# Nanobody replacements against Trichinella dynein light chain

The target was a dynein light chain from Trichinella. Its site combined exposed strand edges, neighboring loops and one face of a helix.

Target sequence: MSDHLEKFEKSLSEKYSRNVVILCQEMPNRYVALAVHVAAKGINRELPMEKIVDRIVEACTRAKGHSHWNCIAAPRFGFDVSYAEEYMLQFKIDNHSFLLFRTKEKCGNGEEE

Starting nanobody: QVQLVETGGGLVQAGGSLRLSCAASGRTLSNYHIAWFRQAPGTEREFVALILTNGIKVYADSVKGRFVISRDNDKNMAYLQMNSLKSEDTAIYYCGAISSGSKRIILSSGGISYWGQGTQVTVSS

All structures and binding effects described here were computed, not measured. Residues are numbered sequentially along each chain, without an antibody scheme. Each mutant was made from the current lead, the best design up to that point.

## Val58Arg

Carrying Val58Arg in CDR2, the modelled complex appeared far less stable than the starting one. Valine had rested against target Phe79, whereas the mutant could not be placed reliably. A long, charged side chain probably suited that aromatic surface poorly.

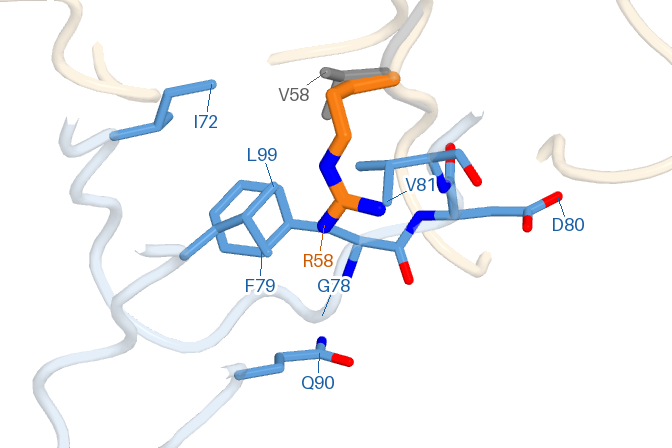
Val58Arg laid onto the earlier pose near target Phe79 and Leu99, with the old side chain gray, the new one orange and target residues blue. Here and below, any dashes link polar atoms that lie close in one sampled model; some don't hold up in repeat predictions, and the text doesn't count them.

## Val58Met and Leu107Ile

The Val58Met, Leu107Ile form was predicted to grip the target far less tightly. Both original residues had touched target Phe79, and Leu107 in CDR3 also met target Ile72 and Ala74 and bonded to the Ala73 backbone. No dependable binding arrangement emerged. Both replacements were hydrophobic, suggesting that shape mattered, but neither could be blamed alone.

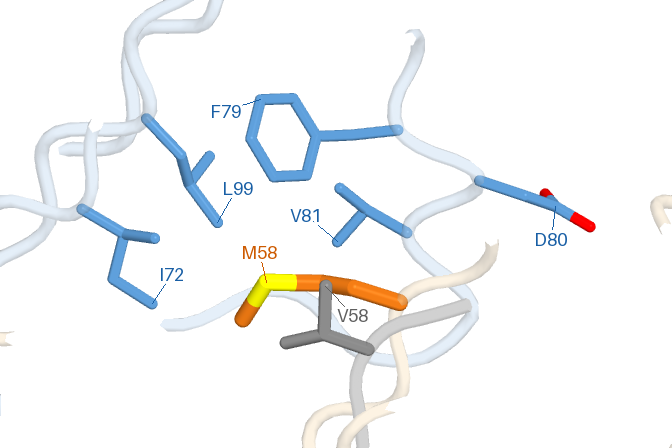
Val58Met near target Ile72, Phe79 and Leu99.

## Lys103Gln

The predicted effect of Lys103Gln on binding was an improvement. This CDR3 position kept its backbone hydrogen bond with target Cys71, while glutamine added contact with target His68 and a hydrogen bond to the Trp69 backbone. Its neutral amide apparently suited this strand's exposed polar groups. The mutant became the current lead.

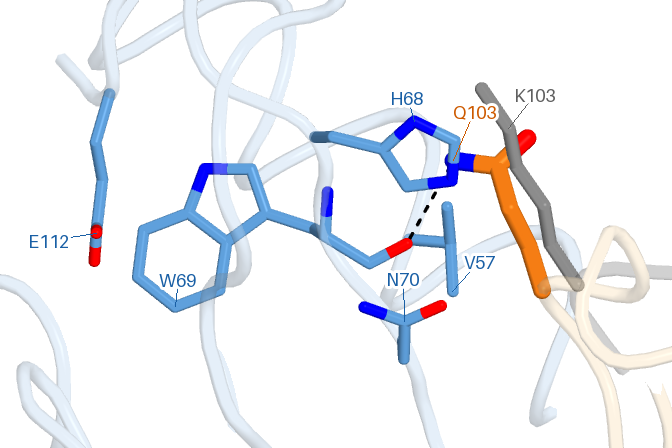
Lys103Gln near target His68, Trp69 and Asn70.

## Asn54Tyr and Ile106Val

Computed binding by the Asn54Tyr, Ile106Val mutant resembled that of the current lead. In CDR2, Asn54 had only grazed target Glu85 and Thr103, and tyrosine found no lasting partner. In CDR3, valine kept Met49 and Glu50 of the target helix but lost Val53, while binder Arg104 traded contact with target Glu50 for Val57. Neither replacement was kept.

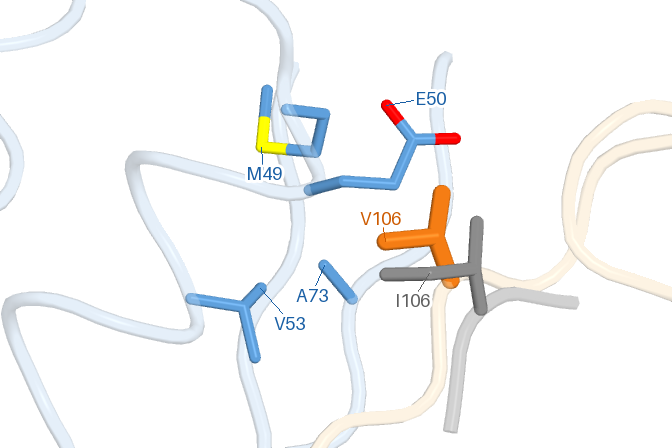
Ile106Val near target Met49, Glu50 and Val53.

## Leu50Val and Asn54Asp

The Leu50Val, Asn54Asp mutant was predicted to bind less tightly than the current lead. Valine lost leucine's faint contact with target Ile72, and aspartate put a negative charge beside target Glu85. Binder Arg104 again shifted from target Glu50 to Val57. Charge repulsion was a plausible cause, though the shorter side chain at position 50 may also have contributed.

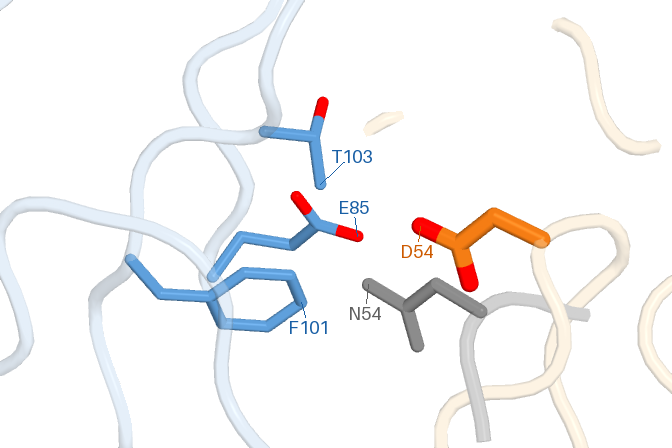
Asn54Asp near target Glu85, Phe101 and Thr103.

## Gln103Met

Against this target, Gln103Met was computed to be unfavorable. Methionine preserved the backbone bond with target Cys71 but lost the His68 contact and the Trp69 hydrogen bond, and binder Arg104 lost touch with target Glu50. Since methionine is similar in size, the result pointed to the value of glutamine's amide.

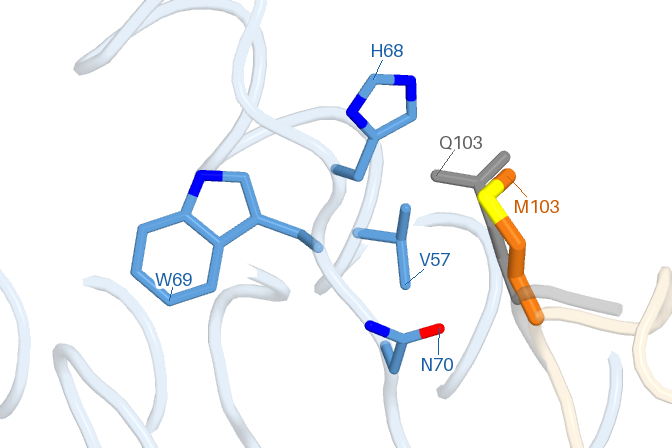
Gln103Met near target His68, Trp69 and Asn70.

## Lys57Ser and Arg104Thr

With Lys57Ser and Arg104Thr, the modelled complex appeared more stable than that of the current lead. In CDR2, serine retained the backbone pairing with target Ser82 and gained further hydrogen bonding to it. In CDR3, arginine had lain against target Glu50 and Val53 and formed a salt bridge with Asp54. Threonine instead met Val53 and Val57 and hydrogen-bonded to Asp54, its methyl and hydroxyl plausibly matching this partly greasy, partly polar helix face. Both replacements were carried forward, their separate contributions unknown.

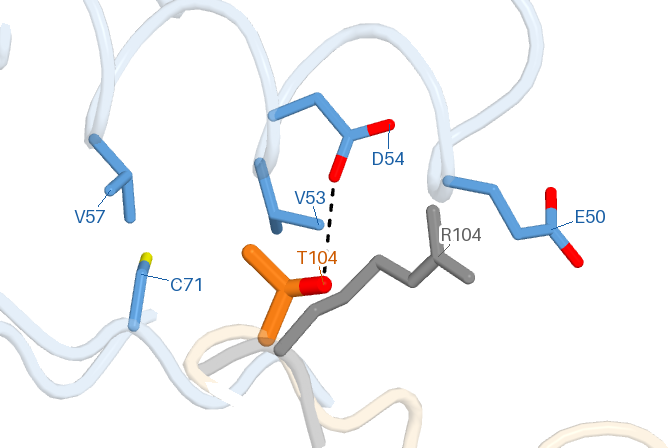
Arg104Thr near target Val53, Asp54 and Val57.

## Ile106Val

The Ile106Val form was expected to grip the target about as tightly as the current lead. Valine gave up target Val53 but still reached Met49, Glu50 and Pro75, so isoleucine's extra carbon seemed dispensable. Isoleucine stayed.

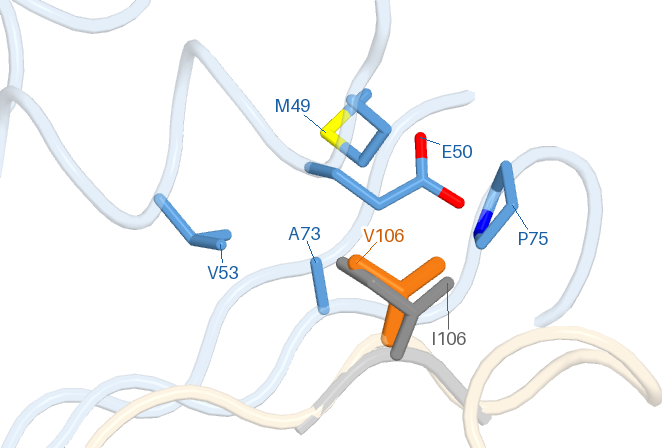
Ile106Val near target Met49, Val53 and Pro75.

## Ile56Tyr and Val58Ile

Judged against the current lead, the predicted effect of Ile56Tyr with Val58Ile was neutral. Tyrosine kept target Tyr83 and Phe101 and exchanged Glu85 for Val81. Isoleucine at 58 held target Phe79 and also reached Leu99. This largely hydrophobic surface seemed to accept the bigger pair without rewarding it, and neither was adopted.

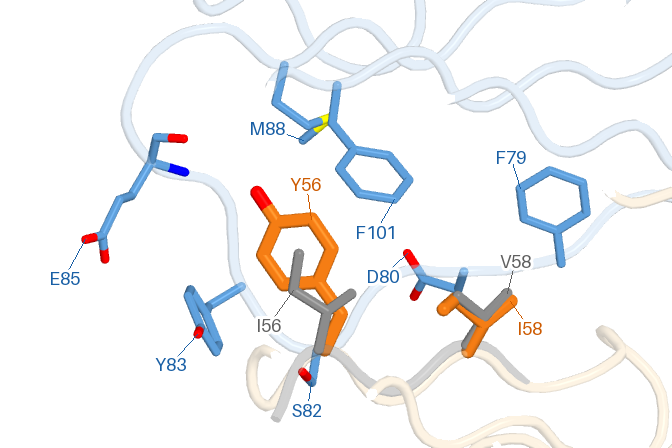
Ile56Tyr and Val58Ile near target Phe79, Tyr83 and Phe101.

## Leu50Gly

Predicted binding by the Leu50Gly mutant trailed far behind that of the current lead. Only a marginal contact with target Ile72 disappeared, too little to explain the drop. Leucine may have supported the nanobody's own loops, which flexible glycine could not do.

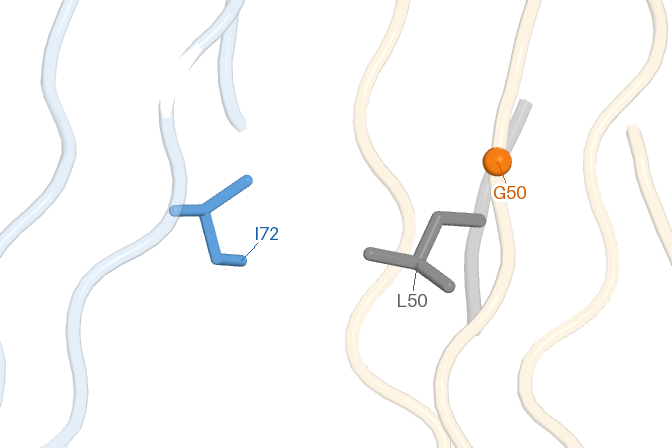
Leu50Gly near target Ile72.

## Ile106Phe

The Ile106Phe mutant was modelled as binding less tightly than the current lead. The ring kept target Met49 and Glu50 and reached Ala73, but lost Val53 and Pro75. Although binder Thr104 gained contact with target Asp54, a flat, bulky group at 106 apparently fitted less well than a branched one.

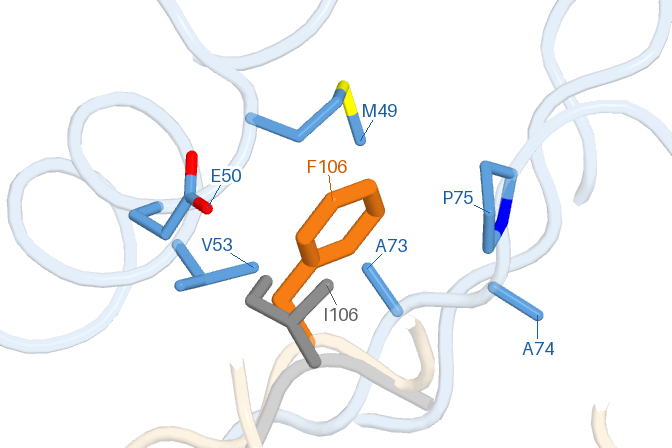
Ile106Phe near target Met49, Glu50 and Ala73.

## Thr104Tyr

Thr104Tyr was unfavorable for predicted binding. Tyrosine leaned against target Glu50 and Val53, giving up threonine's Val57 contact and its hydrogen bond to Asp54. A compact polar side chain seemed the better match for this part of the helix.

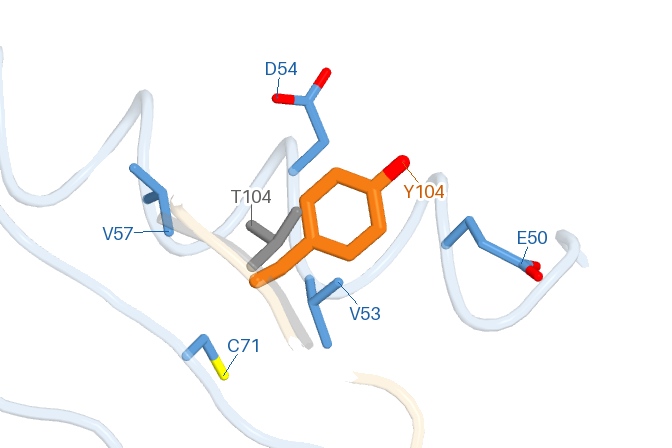
Thr104Tyr near target Glu50, Val53 and Asp54.

## Ser57Met and Val58Glu

Carrying Ser57Met and Val58Glu, the computed complex appeared far less stable than that of the current lead. Methionine lost the bonding to target Ser82. Glutamate still touched target Phe79 and bonded to the Asp80 backbone, but binder Tyr59 lost its own backbone bond with Asp80. Together, the replacements seemed to peel CDR2 away from the strand edge.

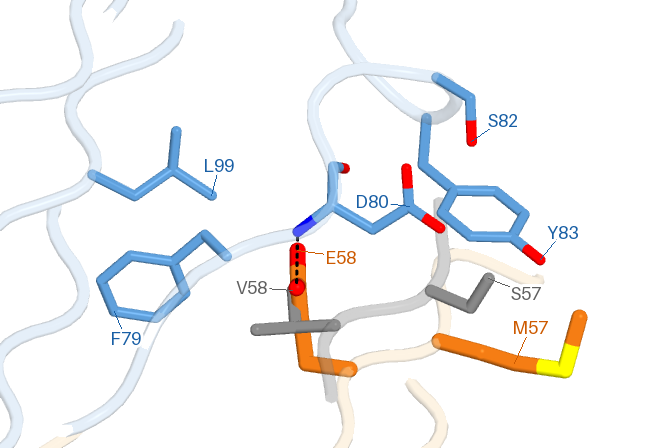
Ser57Met and Val58Glu near target Phe79, Asp80 and Ser82.

## Ile106His

The Ile106His form was predicted to hold the target far less tightly. Histidine touched target Glu50 and Val53 and hydrogen-bonded to the Glu50 backbone, while binder Thor104 gained contact with target Asp54. However, target Met49 and Pro75 were lost, and the new polar bond probably could not repay that hydrophobic contact.

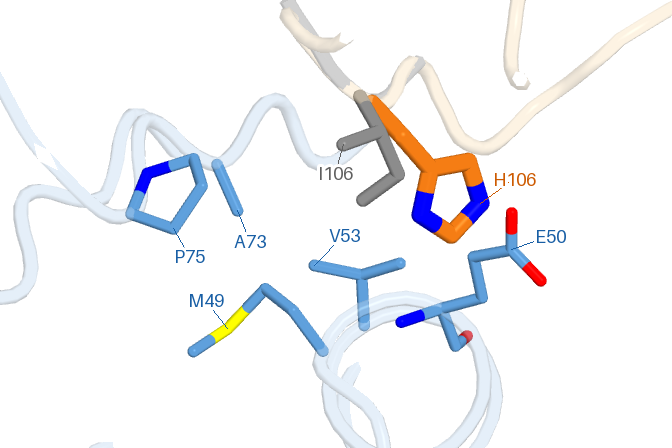
Ile106His near target Met49, Glu50 and Pro75.

## Tyr59Arg

Relative to the current lead, Tyr59Arg improved computed binding. Arginine gave up tyrosine's contact with target Ser82 but kept the backbone bond with Asp80 and added a salt bridge to it, a likely source of the gain. Binder Asp61 also picked up target Phe79, and binder Leu107 reached target Phe77. This mutant became the current lead.

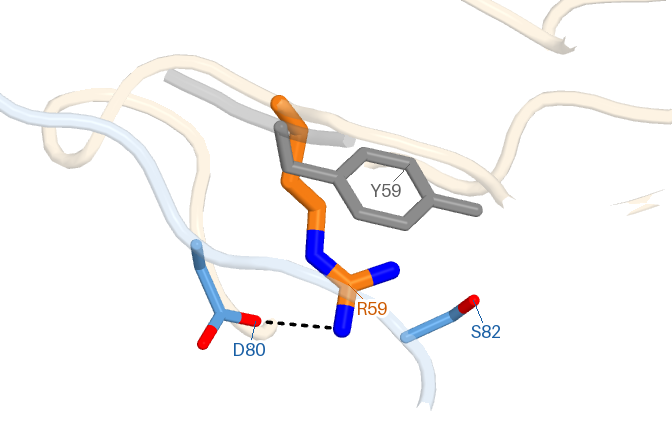
Tyr59Arg near target Asp80 and Ser82.

## Leu50Glu and Ile105Leu

Expected binding by the Leu50Glu, Ile105Leu mutant fell far short of the current lead's, and its placement on the target was uncertain. Ile105 had paired with the backbone of target Cys71 and Ala73 and rested against Ile72, which binder Leu50 also brushed. A charge near that hydrophobic residue, altered branching at 105, or both could have been responsible.

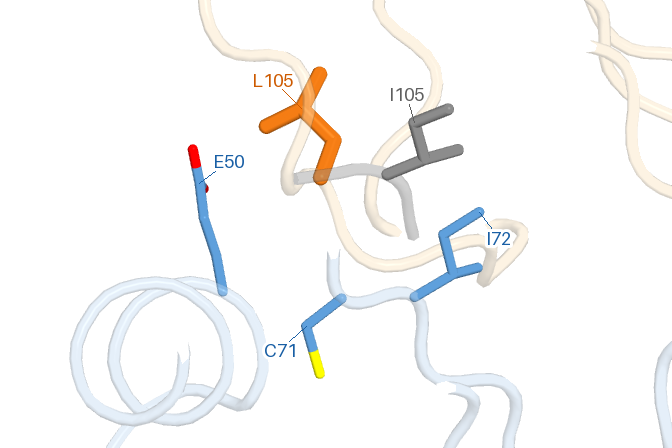
Ile105Leu near target Cys71 and Ile72.

## Leu107Arg

The Leu107Arg mutant was predicted to bind far less tightly than the current lead. Leucine had nestled among target Ile72, Ala74, Phe77 and Phe79 while bonding to the Ala73 backbone. With arginine, no trustworthy complex emerged, probably because burying a charge in this hydrophobic patch was costly.

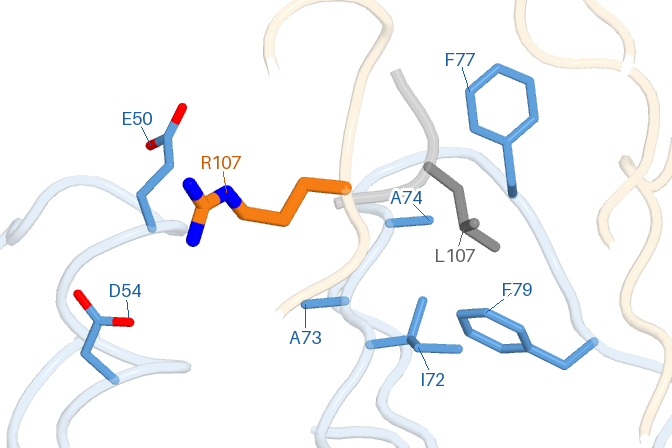
Leu107Arg near target Ile72, Ala74, Phe77 and Phe79.

## Ile56Leu and Ile112Phe

Ile56Leu with Ile112Phe had no appreciable effect on predicted binding. Leucine kept target Tyr83 but lost Glu85 and Phe101, perhaps offset by a new hydrogen bond from binder Asn54 to target Glu85. Position 112 in CDR3 had no persistent target partner before or after. Neither replacement was kept.

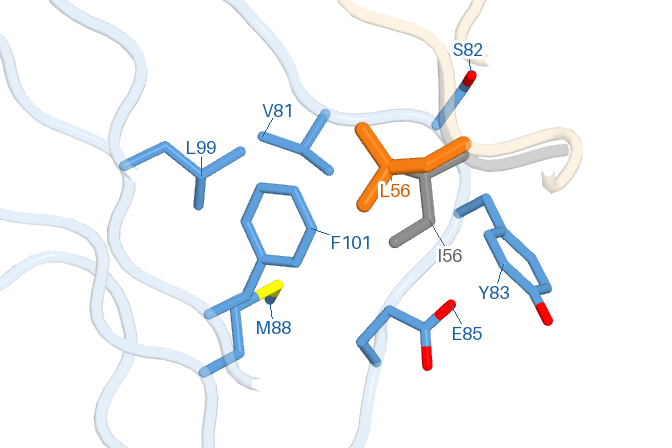
Ile56Leu near target Tyr83, Glu85 and Phe101.

## Final design and what the target wants

The best design carried Lys57Ser, Tyr59Arg, Lys103Gln and Arg104Thr. It was predicted to bind far better than the start, with a confidently modelled interface.

Final sequence: QVQLVETGGGLVQAGGSLRLSCAASGRTLSNYHIAWFRQAPGTEREFVALILTNGISVRADSVKGRFVISRDNDKNMAYLQMNSLKSEDTAIYYCGAISSGSQTIILSSGGISYWGQGTQVTVSS

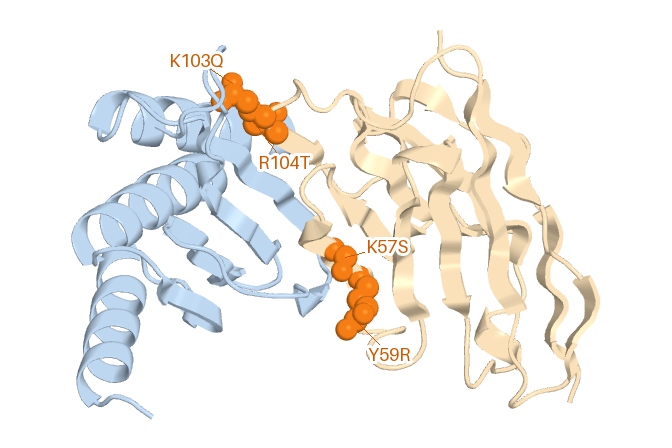
The final complex, with the target pale blue, the binder pale orange and the replaced side chains as orange spheres.

The predictions favored backbone pairing on either side of the site: binder positions 57, 59 and 61 with target Ser82, Asp80 and Gly78, and binder 103, 105 and 107 with target Cys71 and Ala73. They also favored aliphatic side chains at binder 58, 105 and 107 against target Ile72 and Phe79, and isoleucine or valine at 106 against the helix. Binder position 56 tolerated other hydrophobic residues in the pairs tried.

The gains came with polar residues matched to nearby target groups: an amide at 103 for the Trp69 backbone, a positive charge at 59 for Asp80 and, tested together, serine at 57 by Ser82 and threonine at 104 by Asp54. The predictions disfavored charge at binder 58 or 107, rings at 104 or 106, loss of Leu50 despite its slight contact, and possibly an acid beside target Glu85.